# Designing a minibinder against an antibiotic biosynthesis monooxygenase

The target is an antibiotic biosynthesis monooxygenase from Actinomycetes.

Target sequence: MSTLTLNVRFTAKPGREAELRDLLQGMIEPTLAESGCIRYELYLHPTDPSRMVLLEEWADADALDAHFRTPHLRALATAFQEVLVEPFQLRRFTEIE

Starting binder sequence: SKLKEDSISRFFPVLSSDKEEAVKKLVEKVAEFESKRRGLRALSARSEIKGDKATIYARFLDLKTGEIVNIVYNVDIYLGEKDTLFFLKSRIVN

Computed backbone of the complex, before any changes:
């Protein structure tokens, strides 16, 4: 059965780029420890320091649902409101071959 | 392998653990987002909450065209002890 692939796009407010990067970097280790997390990688835009992407892969929808209930994700929810210019965008893809 | 895009969602955290209060605050945040992103002015909204999901029915004035736009949002709710997390999973313009 197909896994889920996520492209999660973040844009930091001017002057909050390092703070956003640090918050997202702090998510990596605890998220990789979650059951059903296959991939969780942070990518920085090469010329625009405000733009960052998480590339994620999850075993199934239940694993992703559990991720949204974790203490480490919830601990960042308020911080995201303060450092992001707008709510982050989550794009979900399913493998078709 | 190839990938097919299933959905596009927006994440809205709200500092409230009361589901009904949190949904009201979400509606305000969505209105602000639509105003900034699309030039829509909120006129009215109502919501229906069923378990871990909600539907928001909103009417907007499109400030560019002067026309009324009715939008329906489907929302997933992740209720917590001090906050509620929302994912707006769909946006249907009627």
């Amino acid at each position: 059965m197909s896994t889920l692939t996520l492209n999660v796009r973040f844009t930091a407010k001017p002057g909050r780029e390092a703070e956003l990067r640090d918050l997202l970097q702090g998510m990596i280790e605890p998220t990789l420890a979650e059951s059903g997390c296959i991939r969780y990688e942070l990518y920085l835009h090469p010329t625009d320091p405000s733009r960052m992407v998480l590339l994620e892969e999850w075993a199934d929808a239940d694993a992703l649902d559990a991720h949204f209930r974790t203490p480490h994700l919830r601990a960042l929810a308020t911080a995201f409101q303060e450092v992001l210019v707008e709510p982050f965008q989550l794009r979900r893809f399913t493998e078709i071959e | 392998s190839k990938l097919k895009e299933d959905s596009i969602s927006r994440f809205f955290p709200v500092l409230s653990s009361d589901k009904e209060e949190a949904v009201k605050k979400l509606v305000e945040k969505v209105a602000e987002f639509e105003s900034k992103r699309r030039g829509l002015r909120a006129l009215s909204a109502r919501s229906e909450i069923k378990g871990d999901k909600a539907t928001i029915y909103a009417r907007f004035l499109d400030l560019k065209t002067g026309e009324i736009v009715n939008i329906v949002y489907n929302v997933d709710i992740y209720l917590g002890e001090k906050d509620t997390l929302f994912f707006l999973k769909s946006r249907i313009v009627n």

Every structure and binding effect described here is a computational prediction, not a measurement.

1. The first round changes Asp6 to Phe in the binder's first strand, and the result is a poorer predicted binder. Asp6 pairs its backbone with target Arg92, rests against Arg92 and Phe93, and hydrogen-bonds to Thr94. With Phe there, the binder cannot be placed reliably on the target. A bulky ring with no polar group is probably a poor stand-in for a small hydrogen-bond acceptor. The starting sequence remains the working design.

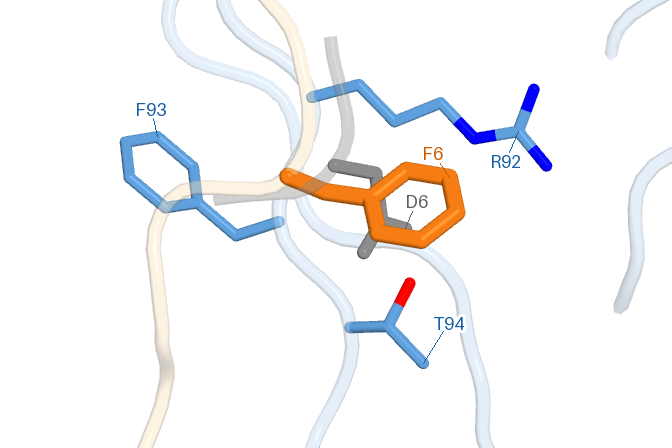
Binder Asp6 to Phe, with the old side chain in gray, the new one in orange, and target Arg92, Phe93 and Thr94 in blue. In every panel, a dashed line is a polar contact in that particular model; some don't hold up in repeat predictions, and the text doesn't count them.

2. Arg10 to Gly in the first strand, together with Leu85 to Val in the fifth, is disfavored by the calculation. Binder Arg10 forms a salt bridge with target Glu86, hydrogen-bonds to the backbone of Pro87 and lies against Pro87 and Gln89. Binder Leu85 leans on target Arg74. The variant has no dependable bound structure. Both substitutions remove contact surface, and glycine can loosen a strand, but their effects cannot be separated.

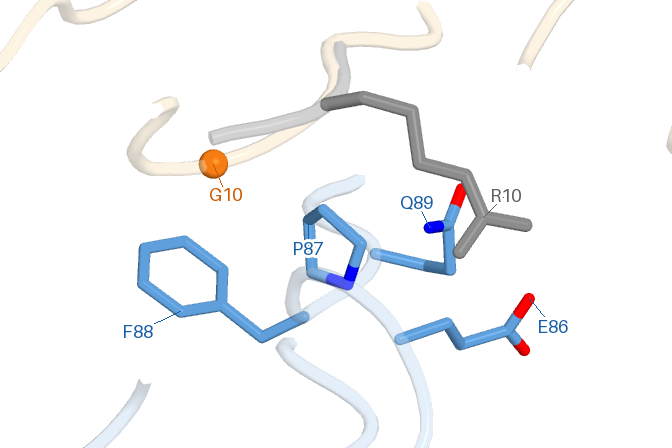
Binder Arg10 to Gly, beside target Glu86, Pro87, Phe88 and Gln89.

3. Changing Leu3 to Ile, near the start of the first strand, gives a design that is inferior by the score. The leucine sits against target Phe93 and Glu95, while the isoleucine variant's position on the target is uncertain. These side chains have the same size and similar hydrophobicity, so shape is the likely issue: isoleucine branches closer to the backbone.

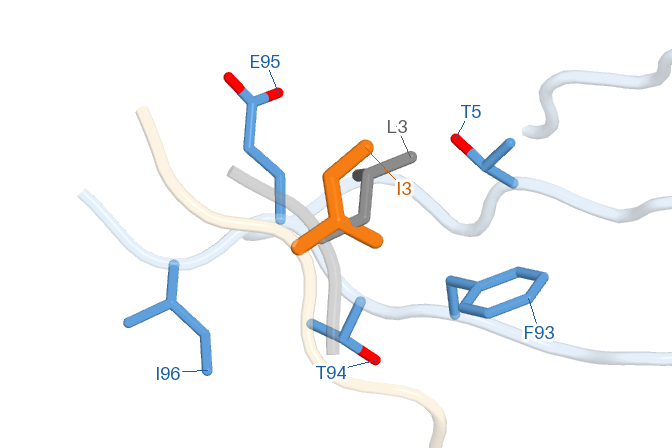
Binder Leu3 to Ile, with target Thr5 and the stretch from Phe93 to Ile96.

4. Glu5 to Pro, also in the first strand, makes a far poorer predicted binder. Glu5 has a salt bridge to target Arg91 and touches Phe93, and no trustworthy complex emerges once it is replaced. Its binder neighbors, Lys4 and Asp6, pair backbone to backbone with the target. Proline lacks an amide hydrogen and restricts the chain's shape, so it plausibly distorts this whole stretch.

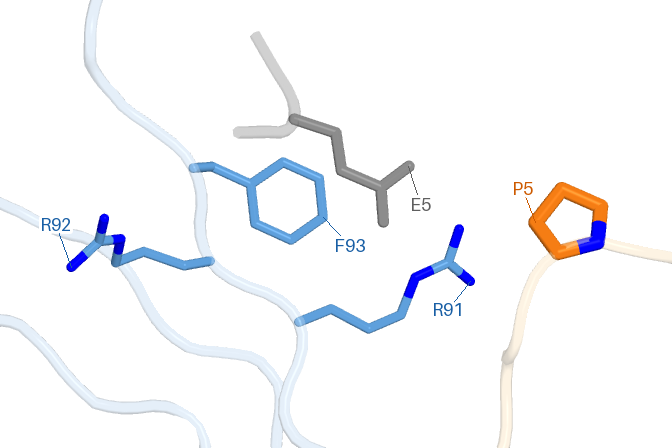
Binder Glu5 to Pro, overlaid on the earlier design's pose near target Arg91, Arg92 and Phe93.

5. With Arg37 to Val in the binder's first helix, the score is about level. The arginine's salt bridge to target Glu86 gives way to a valine that hardly reaches it. That bridge appears dispensable, perhaps because binder Arg10 can also pair with Glu86. The working design keeps its arginine.

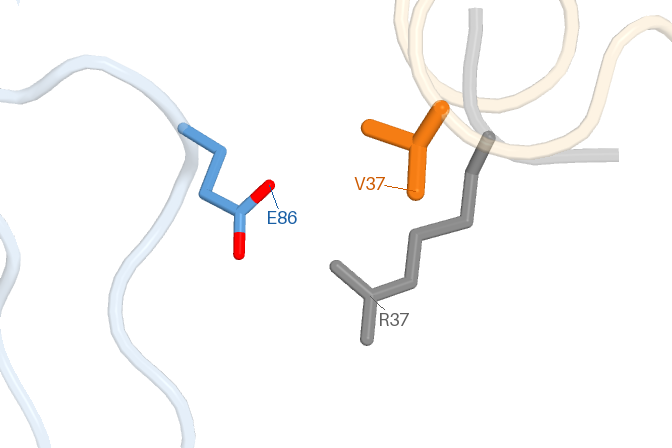
Binder Arg37 to Val, shown with target Glu86.

6. This round pairs Ile8 to Trp with Arg10 to Ile, both in the first strand, and the calculation shows no real preference. Ile8 lies against target Gln89 and Arg91, whereas Trp8 only grazes them and Leu90. Ile10 still meets target Pro87 but loses the arginine's polar bonds and its contact with Gln89. Elsewhere, binder Glu5 settles against target Arg91, while binder Asp6, Lys29 and Phe33 lose contacts with target Phe93, Gln81 and Glu86, respectively. The contacts do not explain why these losses cost so little. Neither substitution is kept.

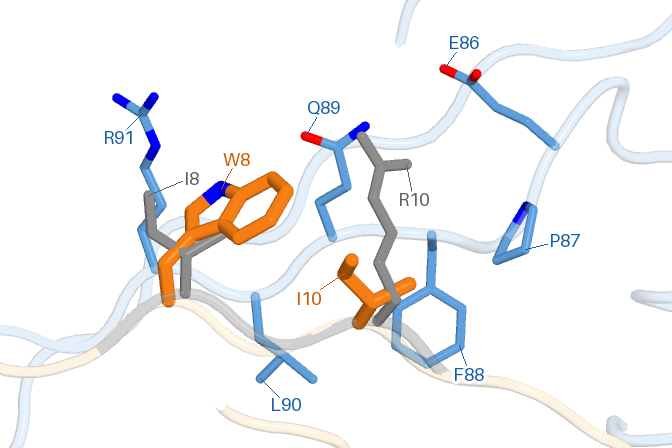
Binder Arg10 to Ile and Ile8 to Trp, along target residues Glu86 through Arg91.

7. Ser17 to Lys, in a binder loop, is strongly disfavored by the calculation. Ser17 has no lasting contact with the target, yet the lysine variant cannot be positioned with any certainty. The interface offers no explanation, though an effect on the binder's own loop shape is possible.

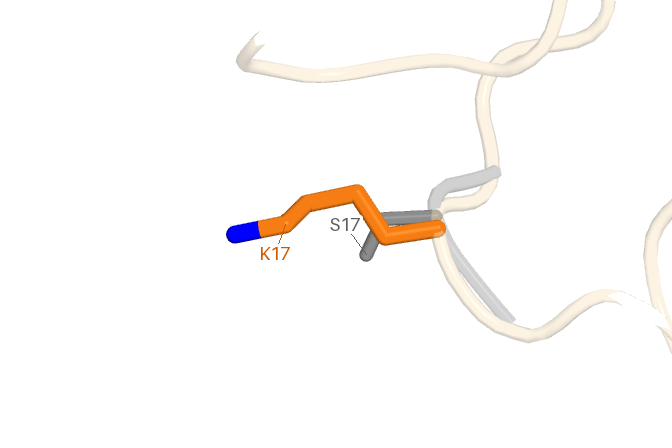
Binder Ser17 to Lys, superimposed on the earlier design's pose, with no target residue near enough to draw.

8. Glu5 to Leu, back in the first strand, yields a better predicted binder. The salt bridge to target Arg91 disappears, and the contact with target Phe93 remains. A hydrophobic side chain is probably a more suitable neighbor for that aromatic ring, and exposed salt bridges often contribute little because water competes for both charges. Leu5 enters the working design.

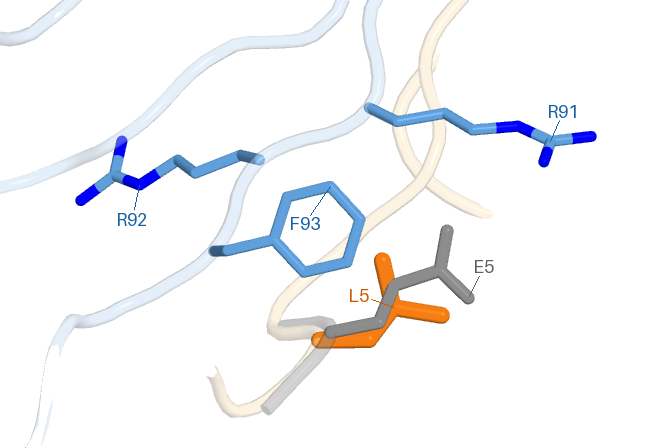
Binder Glu5 to Leu, next to target Arg91, Arg92 and Phe93.

9. At the next position along the strand, Asp6 to Met is far inferior by the score. In the working design, Asp6 hydrogen-bonds to both the backbone and the side chain of target Thr94, besides contacting Arg92 and Phe93. The methionine variant yields no reliable docked arrangement. A flexible hydrophobic residue has now failed here as well as an aromatic one, which suggests that the polar bonds to Thr94 matter.

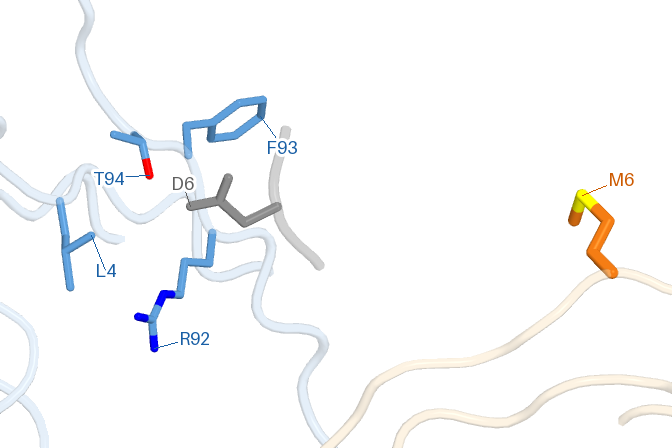
Binder Asp6 to Met, laid over the earlier design's pose with target Leu4, Arg92, Phe93 and Thr94.

10. Leu15 to Pro, in the loop after the first strand, produces a much poorer predicted binder. Leu15 only brushes target Thr78, and the proline variant's bound position is unresolved. So faint a contact is unlikely to account for the drop. Proline may instead force the loop into an unsuitable shape.

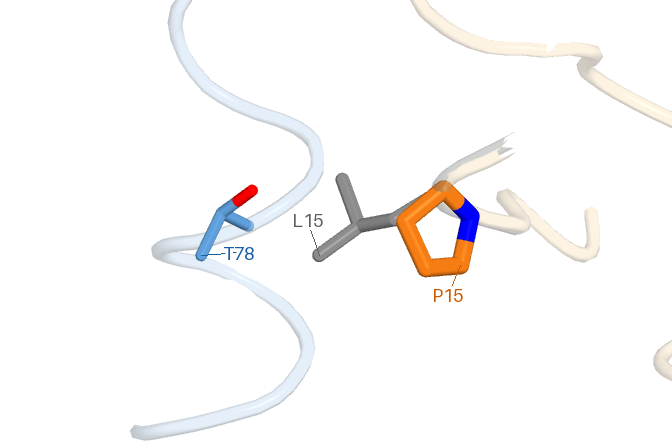
Binder Leu15 to Pro, placed on the earlier design's pose near target Thr78.

11. Lys4 to Tyr and Ile8 to Leu, made together in the first strand, are heavily disfavored by the calculation. Lys4 shares a backbone hydrogen bond with target Thr94 and lies along Ile96, while Ile8 rests on target Gln89 and Arg91. There is no convincing model of the new complex. Either substitution could upset the fit of the paired strands, and this round cannot say which is responsible.

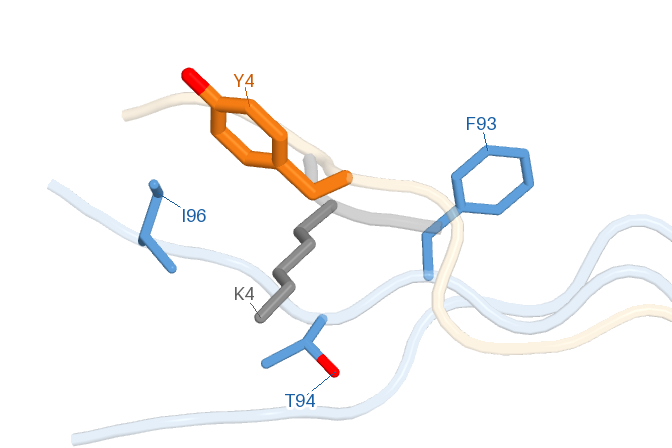
Binder Lys4 to Tyr, with target Phe93, Thr94 and Ile96.

12. Lys2 to Gln, at the beginning of the first strand, leaves predicted binding essentially unchanged. Both residues make the same backbone hydrogen bond with target Ile96. A main-chain bond does not require a particular side chain, which probably explains the tolerance. The working design retains Lys2.

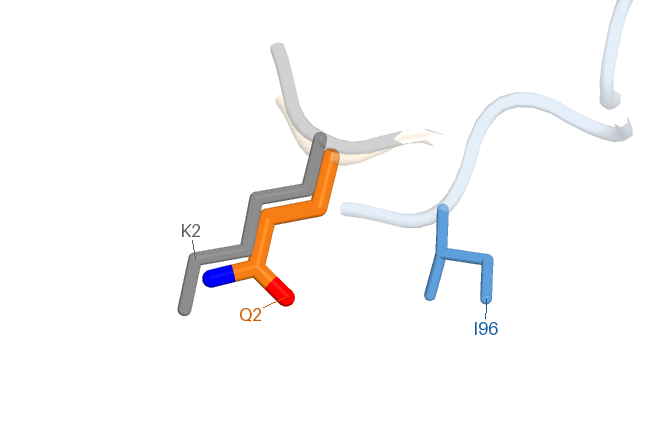
Binder Lys2 to Gln, beside target Ile96.

13. Phe11 to Met in the first strand and Leu85 to Phe in the fifth together give a far better predicted binder. Met11 preserves the backbone bond and side-chain contact with target Phe88 and also reaches Phe80. Where Leu85 meets only target Arg74, Phe85 spreads across Leu73, Arg74 and Ala77. The flexible methionine and the broad ring seem to fit the hydrophobic surface along the target's helical region more fully, although neither can be credited alone. Both are carried forward.

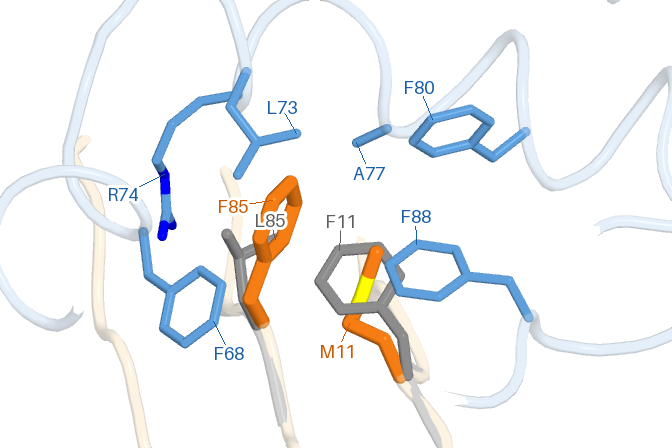
Binder Phe11 to Met and Leu85 to Phe, among target Phe68, Leu73, Arg74, Ala77, Phe80 and Phe88.

14. Combining Leu5 to Phe in the first strand with Phe85 to Ile in the fifth is neither favored nor disfavored to any clear degree. Phe5 contacts target Phe93 as the leucine does. Ile85 holds on to target Arg74 and Ala77 but gives up Leu73, and binder Asp6 gains a salt bridge to target Arg92. Both positions may accept several sizable hydrophobic residues, or a gain at one may offset a loss at the other. Leu5 and Phe85 stay.

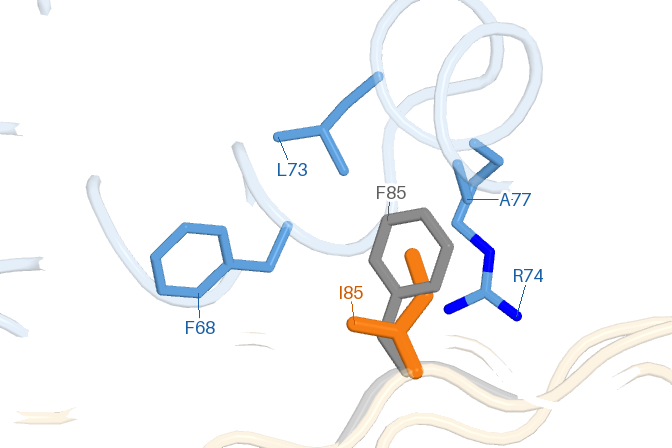
Binder Phe85 to Ile, facing target Phe68, Leu73, Arg74 and Ala77.

15. Pro13 to Tyr, toward the end of the first strand, is superior by the score. Tyrosine keeps the proline's contacts with target Ala77 and Gln81 and adds Thr78. Binder Arg10 now touches target Phe88, binder Met11 meets target Ala77, and binder Asp83 hydrogen-bonds to target Thr78, although binder Tyr78 no longer presses against target Asp65. The larger side chain probably covers the helix better, and removing proline may also relax the strand. Tyr13 joins the working design.

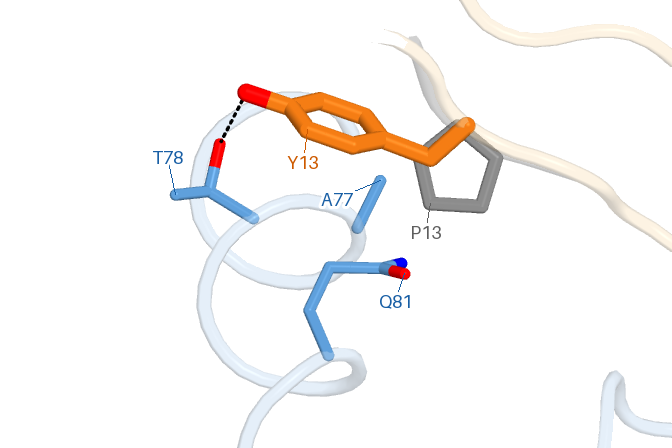
Binder Pro13 to Tyr, alongside target Ala77, Thr78 and Gln81.

16. Gly80 to Trp and Asp83 to Gln, both in the loop before the fifth strand, make a far poorer predicted binder. Trp80 lies against target Arg74, which the glycine scarcely reaches. However, Asp83's salt bridge and backbone hydrogen bond to Arg74, and its hydrogen bond to target Thr78, dwindle to glancing contacts with glutamine. Binder Tyr78 also loses its backbone bond to Arg74, and the contacts just gained by binder Arg10 and Met11 disappear. The loss of this polar network is the likely cause, whether through the missing charge, the added bulk or both.

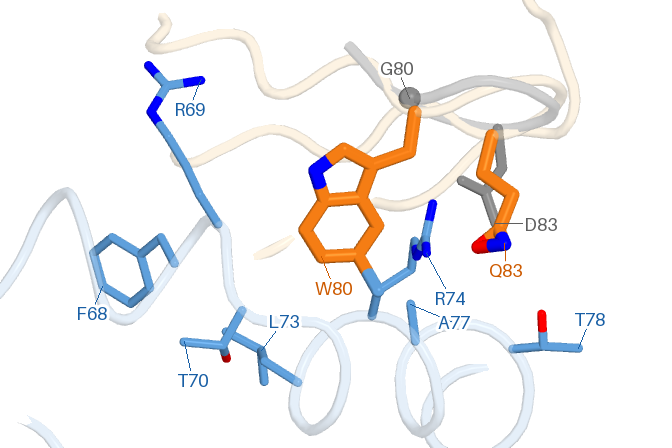
Binder Asp83 to Gln and Gly80 to Trp, with target residues including Arg69, Leu73, Arg74 and Thr78.

17. Ser7 to Arg, midway along the first strand, is disfavored by the calculation. The backbone bond to target Arg92 survives, but the new side chain lies against that arginine and brings positive charges close together. Binder Asp6 loses its contact with target Phe93 and a hydrogen bond to Thr94, and binder Arg10 parts from target Phe88. Repulsion and the disturbed contacts probably outweigh the added surface.

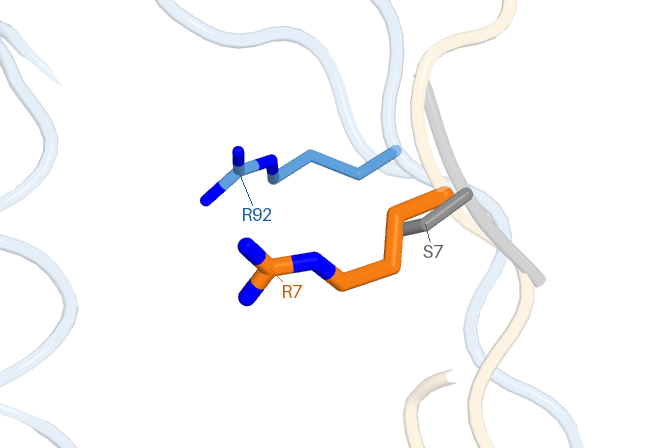
Binder Ser7 to Arg, next to target Arg92.

18. Changing Phe33 to Met in the binder's first helix leaves the design inferior by the score. The phenylalanine rests on target Pro87, which methionine only skims, and binder Asp83 loses its hydrogen bond to target Thr78. Aromatic rings often stack well against proline, and a thin, flexible chain may be unable to supply the same flat surface. Phe33 is retained.

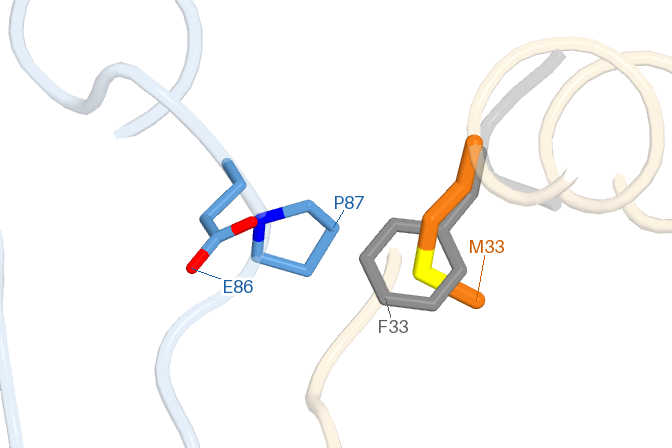
Binder Phe33 to Met, near target Glu86 and Pro87.

The best design overall is the working design from round 15. It carries Glu5 to Leu, Phe11 to Met, Pro13 to Tyr and Leu85 to Phe, has a confidently modelled interface, and is a far better predicted binder than the start.

Final binder sequence: SKLKLDSISRMFYVLSSDKEEAVKKLVEKVAEFESKRRGLRALSARSEIKGDKATIYARFLDLKTGEIVNIVYNVDIYLGEKDTFFFLKSRIVN

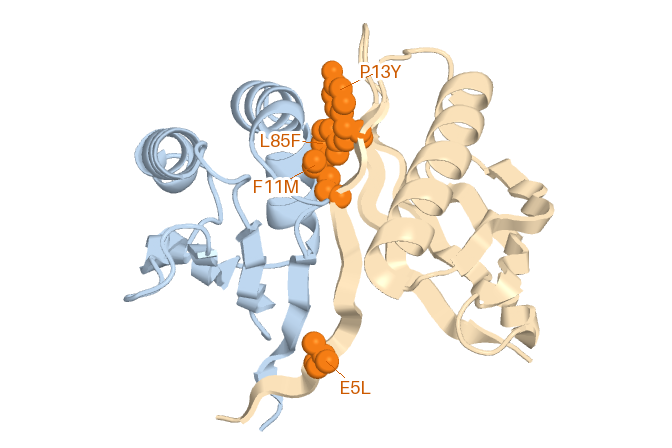
The whole final complex, with the target in pale blue, the binder in pale orange, and side chains that differ from the start as orange spheres.

For this target, the predictions favor a binder strand that pairs backbone to backbone with the target from Phe88 to Ile96. Along that strand, they prefer leucine at binder positions 3 and 5, against target Phe93, and aspartate at position 6, where it can hydrogen-bond to target Thr94. Small, uncharged serine suits position 7 better than arginine, beside target Arg92.

Against the target's helical region, the predictions favor generous hydrophobic coverage. Binder Met11 and Phe85, favored as a pair, join binder Phe87 on the surface formed by target Phe68, Leu73, Ala77 and Phe88, while binder Tyr13 covers target Ala77, Thr78 and Gln81. They also favor keeping the aromatic binder Phe33 on target Pro87, and keeping binder Gly80 and the acidic Asp83 together near target Arg74, which binder Tyr78 helps to hold.

The calculations argue against proline at binder positions 5 and 15, large hydrophobic residues at 6, isoleucine at 3 and, for reasons the contacts do not show, lysine at 17. Some salt bridges appear expendable: either one to target Glu86 can go with little net change in the variants tried, and trading the one to target Arg91 for a leucine improves predicted binding.